Student: The target is a bacterial FAS1-like dehydratase domain-containing protein. Its site comprises an exposed strand edge and the neighbouring helices and loops.

Target sequence: MKAEELVGKVYAPFTVDVEKGRLRLFAKAIGESNPVYLDDDAAKKAGYASLPAPPTFAFSIAMDAEQPFKILEDLGVDKTRSMHGEQIFDYIEPICAGDTITGVQRVVETFEKKGGAMRFIVTETLLKNQHTRPVANLRTVIIVRQG

Starting minibinder: RRRRITIRFGDDDVRVESPDATVRMRRRDGRIELEVRLPDGEVARGVVYRNPDDPDYATLELESPDDSRTRDLPFNNERFIFNIVEYALNFPQR

Backbone model:
């Protein structure tokens, strides 16, 4: 499938529960020691409903739903021929433990560079919580090499 | 209030912009050199390199005038750069 045929495609909604244990494991894995990310009482004292997700955690939410792989499948491209060009996290509200996050990914743009040797796929994924409130918009640029 | 974190992946560097800090990473001599710049102009500098005794981990060393830290970070191809970014953005505790 050609990349320009993806423009305007909307992928099926996905849902991920944000679990306290997972957030703690994430924080421990990256060596985070700030109590806000580890201790529920500290998070509440800082004004959060529960443990907040760290700034890049939303990338893991999208990976749980295999969102980047769905685009590569449509292109018929092996993962090893892809790389990140850009990742923007545009937060509207905090994501916290106990939230259920629903995301909808859309392909908003594609373009080529180096005479077609590099293809760029730009997506936006809108994340909403269990109250249907937008919490974040993720903008991702995926670069695919022509073999 | 909206909060934006931007990560741009260049050929030889990664640049991160956020309300809390600017982060620059550059690959050099088999290591990642790291710079974290705070809004007040203070700079922390560091390096990330593979742990020679445990290939599943990399060691991050980060130093500012008032603080120095060393951490082992899980090494994997998909999250590794994001793990570095996450740690760097939280370094300037408030």
């Amino acid at each position: 499938m050609k990349a320009e045929e993806l423009v305007g495609k909307v992928y099926a909604p996905f849902t991920v529960d944000v679990e306290k244990g997972r957030l703690r494991l994430f924080a421990k894995a990256i060596g985070e020691s700030n109590p806000v990310y580890l201790d529920d009482d500290a998070a509440k004292k800082a004004g959060y409903a529960s443990l907040p997700a760290p700034p890049t955690f939303a990338f893991s939410i999208a990976m749980d739903a295999e969102q980047p792989f769905k685009i590569l499948e449509d292109l018929g491209v092996d993962k090893t021929r892809s790389m990140h060009g850009e990742q923007i996290f545009d937060y509207i509200e905090p994501i916290c433990a106990g939230d259920t996050i629903t995301g909808v990914q859309r392909v908003v743009e594609t373009f080529e560079k180096k005479g077609g040797a590099m293809r760029f796929i730009v997506t936006e994924t809108l994340l909403k919580n269990q109250h249907t409130r937008p919490v974040a918009n993720l903008r991702t640029v995926i670069i695919v090499r022509q073999g | 209030r909206r909060r934006r974190i931007t990560i741009r992946f260049g050929d030889d560097d990664v640049r991160v912009e956020s309300p809390d800090a600017t982060v620059r990473m550059r690959r050099r001599d088999g290591r990642i050199e790291l710079e974290v710049r705070l809004p007040d102009g203070e700079v922390a500098r560091g390096v990330v390199y593979r742990n020679p005794d445990d290939p599943d981990y990399a060691t991050l060393e980060l130093e500012s005038p008032d603080d120095s830290r060393t951490r082992d970070l899980p090494f994997n191809n998909e999250r590794f750069i994001f793990n570095i970014v996450e740690y760097a953005l939280n370094f300037p505790q408030r």

How are replacements judged?

Tutor: Each mutant is compared with the parent sequence, the best design so far. All structures and outcomes are computed, with no experimental confirmation.

Student: Would Ile7His/Asn90Met lose grip on the target?

Tutor: Yes, its predicted grip loosens. His7 keeps the backbone pairing with target Gln87 and adds packing there and on Phe89. Met90 trades a hydrogen bond to target Glu32 for contact with Tyr37 and Pro55. Binder Arg79, however, loses several contacts, which may outweigh those gains.

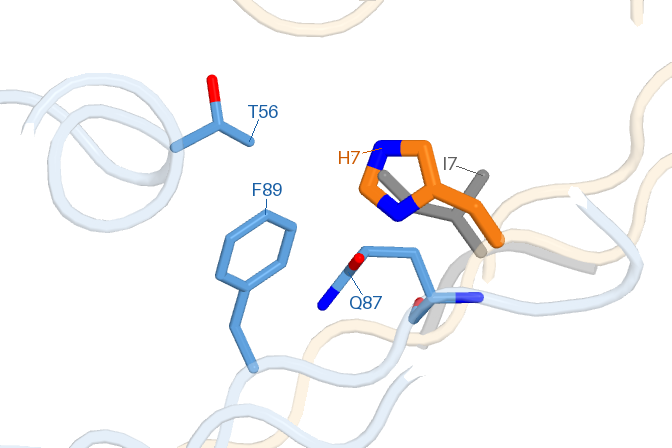
Ile7His beside target Thr56, Gln87 and Phe89, with the old side chain gray, the new one orange and target residues blue. Dashes in these pictures mark polar contacts in a single prediction; the text follows the consensus of the predictions, so the two can differ.

Student: Any binding penalty from Arg4Met/Glu86Trp?

Tutor: Yes, a predicted penalty. Met4 cannot keep the salt bridge to target Asp90. Trp86 spreads across the target's helical patch but gives up the hydrogen bonds to its Thr56. Extra bulk seems a poor substitute for these polar links.

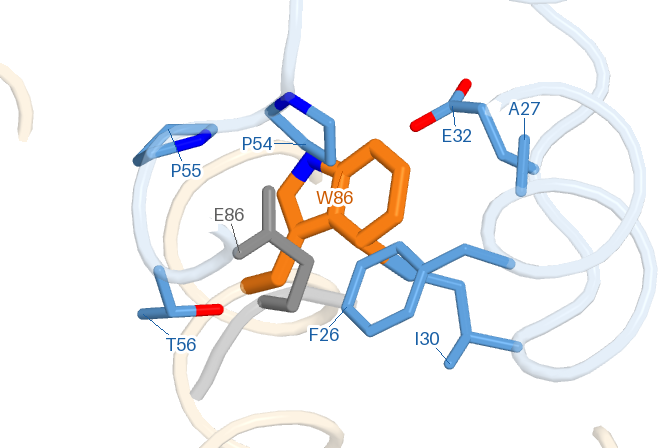
Glu86Trp with target Phe26, Ile30, Pro55 and Thr56.

Student: How does Phe9Trp/Leu89Tyr stack up against the parent sequence?

Tutor: Behind it in predicted binding. Trp9 adds contact with target Gln87, and Tyr89 reaches target Pro55. Meanwhile, binder Arg71, Leu73 and Pro74 lose contacts along target Ala29 to Gly31, so the larger rings may disturb the seating.

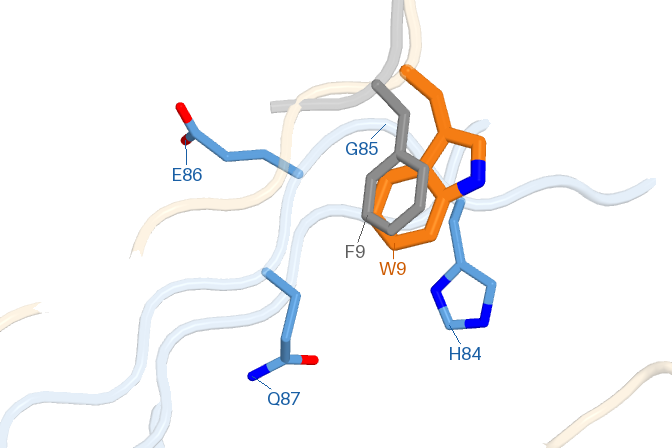
Phe9Trp with target His84, Gly85, Glu86 and Gln87.

Student: Would Phe9Gln/Glu86Ile loosen the hold?

Tutor: Yes, the modelled hold weakens, and the binder shifts position. Gln9 retains its backbone bond to target Gly85 but packs only against His84. Ile86 rests on target Phe26, with no polar side chain to bond to Thr56. Either loss could be responsible.

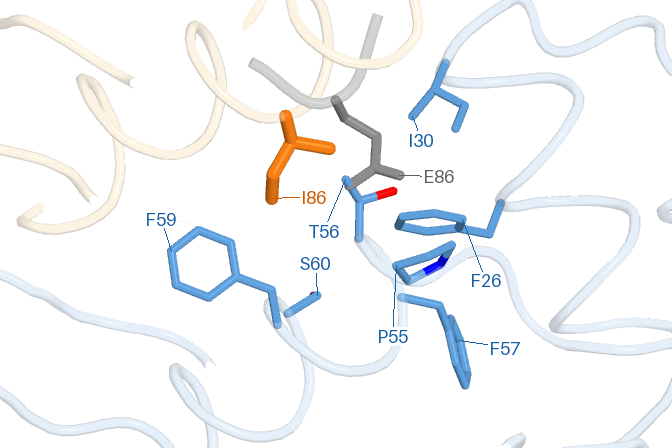
Glu86Ile with target Phe26, Ile30, Pro55 and Thr56.

Student: Is there a binding cost to Arg79Ser/Phe82Gln?

Tutor: Yes, a cost is predicted. Arg79 reaches target Phe26, Phe59, Thr56 and Ser60, whereas the short serine makes no lasting contact. Gln82 takes over hydrogen bonding to target Thr56 and Ser60, but the ring's packing against Phe59, Gln87 and Phe89 disappears.

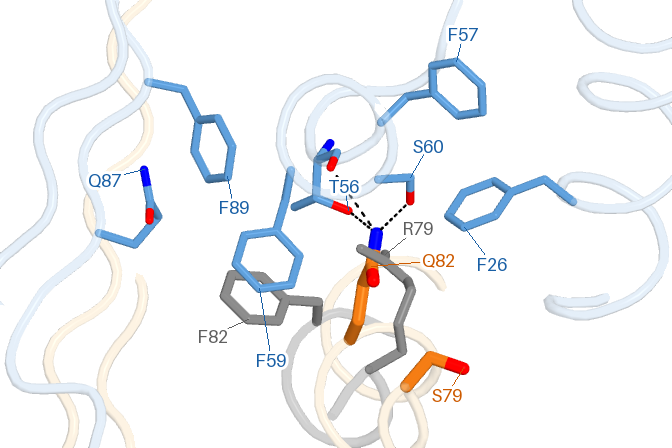
Phe82Gln and Arg79Ser with target Phe26, Thr56, Phe59 and Ser60.

Student: Where does Arg2Met/Ile5Ala stand against the parent sequence?

Tutor: Far behind in predicted binding. Met2 forfeits a salt bridge to target Asp90. Ala5 preserves the backbone pairing but loses isoleucine's packing on target Pro55, Phe89 and Tyr91, probably leaving a hydrophobic gap. Binder Arg79 also loses contacts.

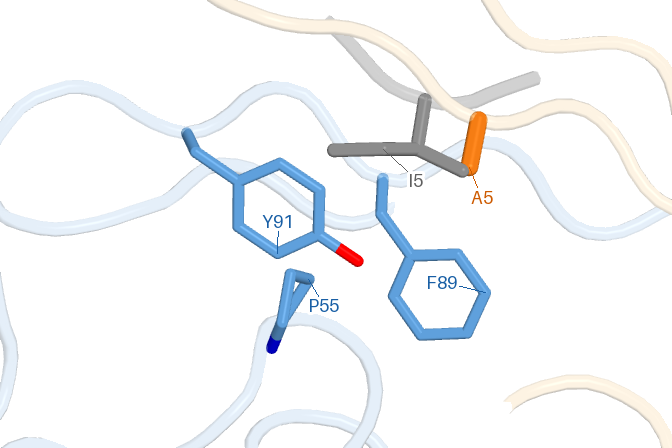
Ile5Ala with target Pro55, Phe89 and Tyr91.

Student: If Arg71His/Glu86Asp were made, would it lose grip?

Tutor: No, its grip is predicted to tighten, and this mutant becomes the parent sequence. His71 keeps the hydrogen bond to target Gly31's backbone and adds one to Ala29's. Asp86 packs less widely than glutamate but preserves the bonds to target Thr56. Binder Val85, Tyr87 and Leu89 gain contacts, suggesting that the shorter acid lets the helix settle closer, though neither replacement is tested alone.

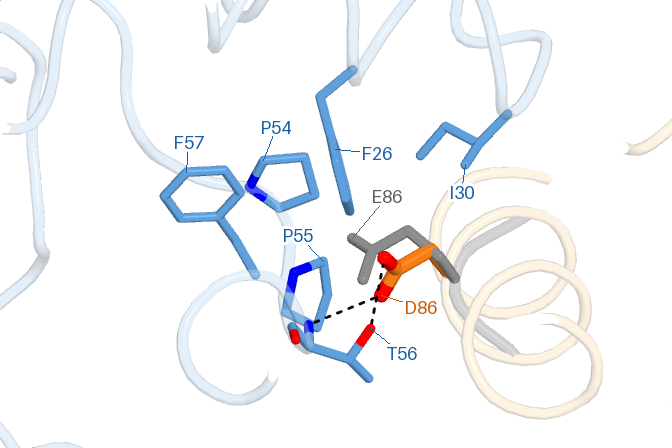
Glu86Asp with target Phe26, Ile30, Pro55 and Thr56.

Student: Any penalty from Asp72Glu/Leu89Met?

Tutor: Yes, computed binding is weaker. Binder position 72 still only grazes target Ala29, and Met89 lies against target Pro55 as leucine does. The contacts don't explain this result.

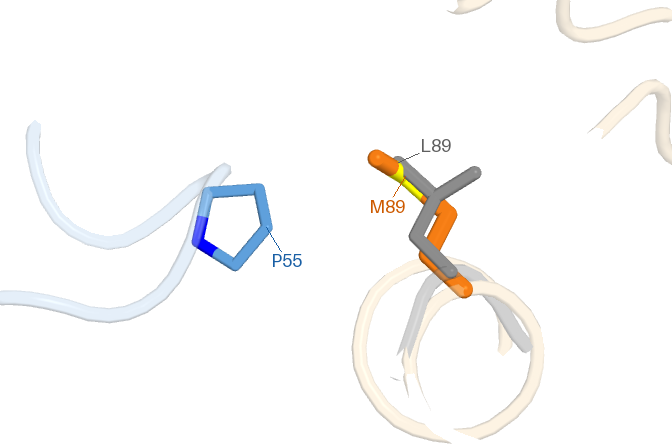
Leu89Met with target Pro55.

Student: How does Phe82Met/Asp86Gln compare?

Tutor: It trails the parent sequence in predicted binding. Met82 lacks the ring's contacts with target Thr56 and His84. Gln86 still hydrogen-bonds to target Thr56, but is longer and neutral, and binder His71 loses its bond to target Ala29. Keeping the Thr56 bonds is apparently not enough.

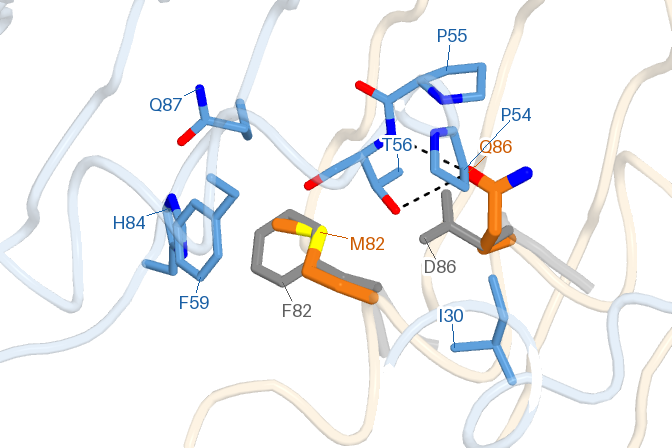
Asp86Gln and Phe82Met with target Ile30, Thr56, Phe59 and His84.

Student: Would Arg4Tyr/Phe82Ala weaken the grip?

Tutor: Yes, the predicted loss is large. Tyr4 lies against target Ile88 and Asp90 without the salt bridge. Phe82 spans target Thr56, Phe59, His84, Gln87 and Phe89, while alanine merely brushes Thr56. Emptying that space between helix and strand is probably costly, although the lost charge may contribute.

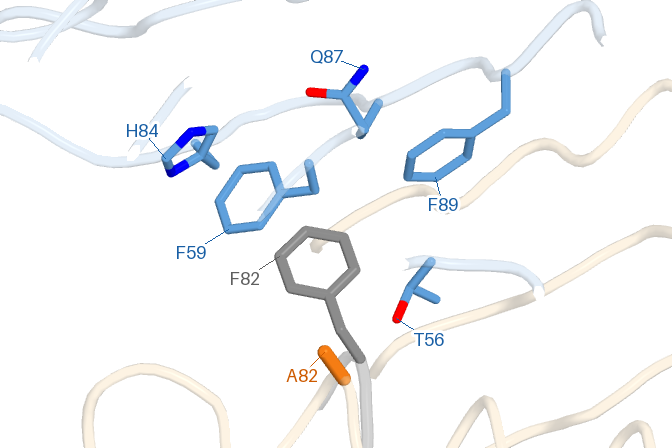
Phe82Ala with target Thr56, Phe59, His84, Gln87 and Phe89.

Student: Does Arg8Ile/Pro74Leu carry a binding penalty?

Tutor: Yes, in the prediction. Ile8 still touches target Glu86 but cannot pair with its charge, and Leu74, like proline, hardly reaches target Ala29. The missing salt bridge is the likelier cause.

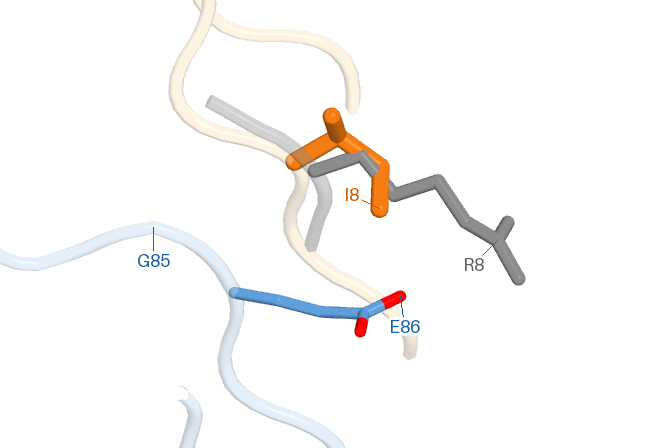
Arg8Ile with target Gly85 and Glu86.

Student: How does Tyr87Phe/Asn90Leu stack up?

Tutor: Ahead in predicted binding, so it becomes the parent sequence. Phe87 gives up packing on target Gly31 and only skims Ile30. Leu90 loses the hydrogen bond to target Glu32, stays against Glu32 and Tyr37, and reaches Pro55. Binder His71 also gains a bond to target Lys28's backbone. Leucine plausibly suits the tyrosine and proline rings, but methionine makes the same contacts in an earlier, losing pair, so they guarantee nothing.

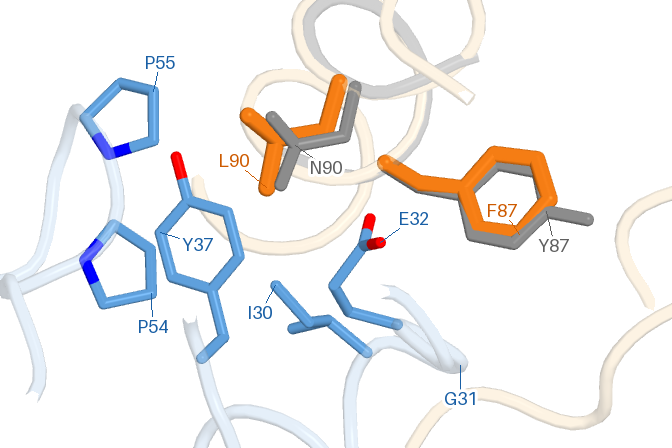
Asn90Leu and Tyr87Phe with target Ile30, Gly31, Glu32, Tyr37 and Pro55.

Student: Would Ile7Val/Glu63Arg lose grip?

Tutor: No, its expected grip stays about the same, and the parent sequence is retained. Val7 keeps the backbone bond to target Gln87, which needs no particular side chain. Binder position 63 makes no stable target contact with either charge.

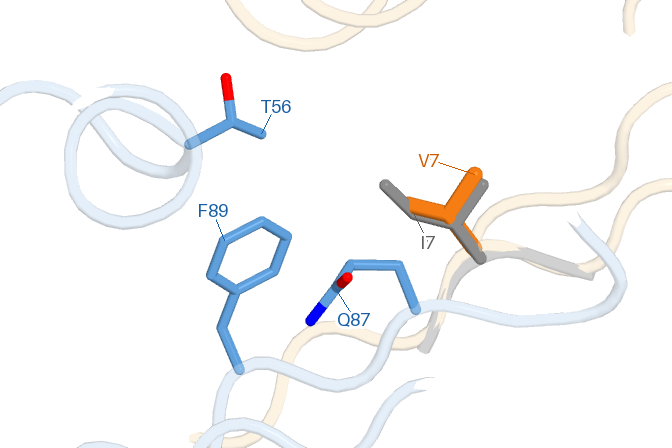
Ile7Val with target Thr56, Gln87 and Phe89.

Student: Any binding penalty from Ile7Val/Asn83Tyr?

Tutor: Essentially none is predicted, and no bonus, so the parent sequence stays. Val7 again keeps its pairing. Tyr83 adds target Phe26 to its contact with Ile30, while binder Arg79 leaves target Phe26 and Thr56 for a salt bridge with Asp64, near the like-charged Arg22. These changes may cancel.

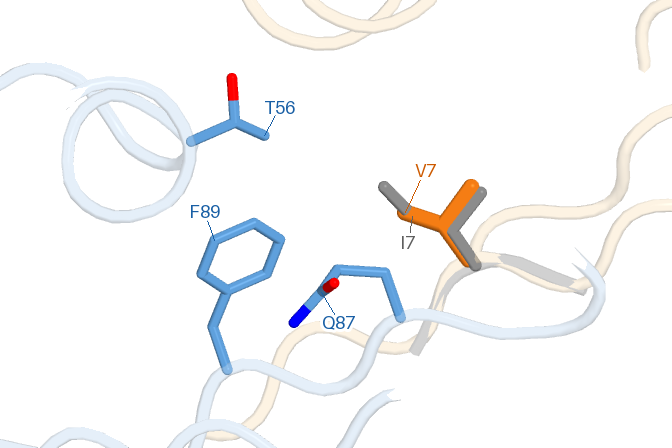
Ile7Val beside target Thr56, Gln87 and Phe89.

Student: Where does Phe9Tyr/Arg94Ala stand?

Tutor: Roughly level in predicted binding, and it is not carried forward. Tyr9 keeps the backbone bond and the packing on target His84 and Gly85, though not on Glu86. Arg94 only grazes target Glu32 and Asn34, so alanine presumably has little to lose.

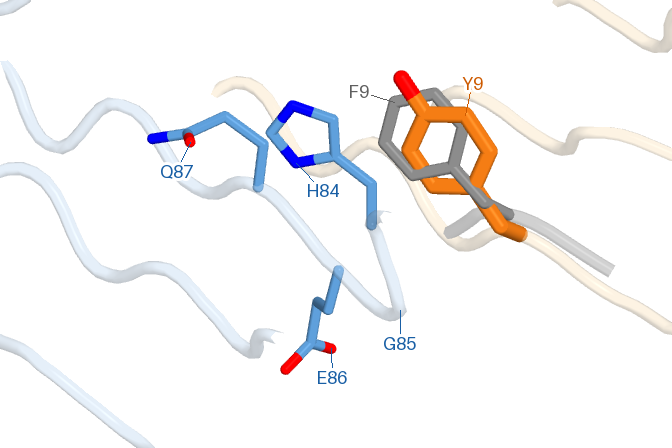
Phe9Tyr with target His84, Gly85, Glu86 and Gln87.

Student: Which design is best overall?

Tutor: The one carrying Arg71His/Glu86Asp/Tyr87Phe/Asn90Leu. Its predicted binding is far better than the starting design's, and its interface is modelled with confidence.

Final sequence: RRRRITIRFGDDDVRVESPDATVRMRRRDGRIELEVRLPDGEVARGVVYRNPDDPDYATLELESPDDSRTHDLPFNNERFIFNIVDFALLFPQR

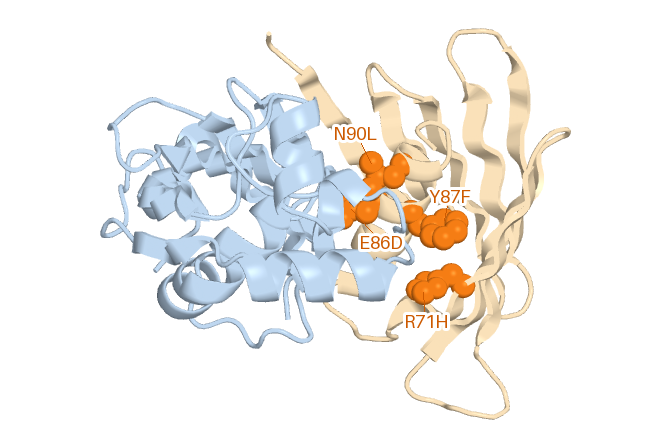
The whole final complex, with the target pale blue, the binder pale orange and side chains that differ from the start as orange spheres.

Student: What does this target want from a binder?

Tutor: The replacements come in pairs, so individual preferences are inferred. The predictions favor a strand that pairs through binder positions 3, 5, 7 and 9 with the target's Gly85 to Tyr91 edge. It should carry a substantial hydrophobic residue such as Ile5, phenylalanine or tyrosine at 9, and arginines at 4 and 8 facing target Asp90 and Glu86.

On the binder's helix, they favor a long Arg79, an aromatic Phe82 between the target's helix and strand, a short acidic Asp86 bonding to target Thr56, and nonpolar Leu90 together with Phe87. Nearby, binder His71 offers hydrogen bonds to the target backbone from Lys28 to Gly31. Binder positions 63, 83 and 94 appear more tolerant, as does 7 toward valine.

The predictions argue against alanine at binder positions 5 or 82, removing the strand's salt bridges, and bulky or uncharged side chains at binder position 86, even where new contacts appear.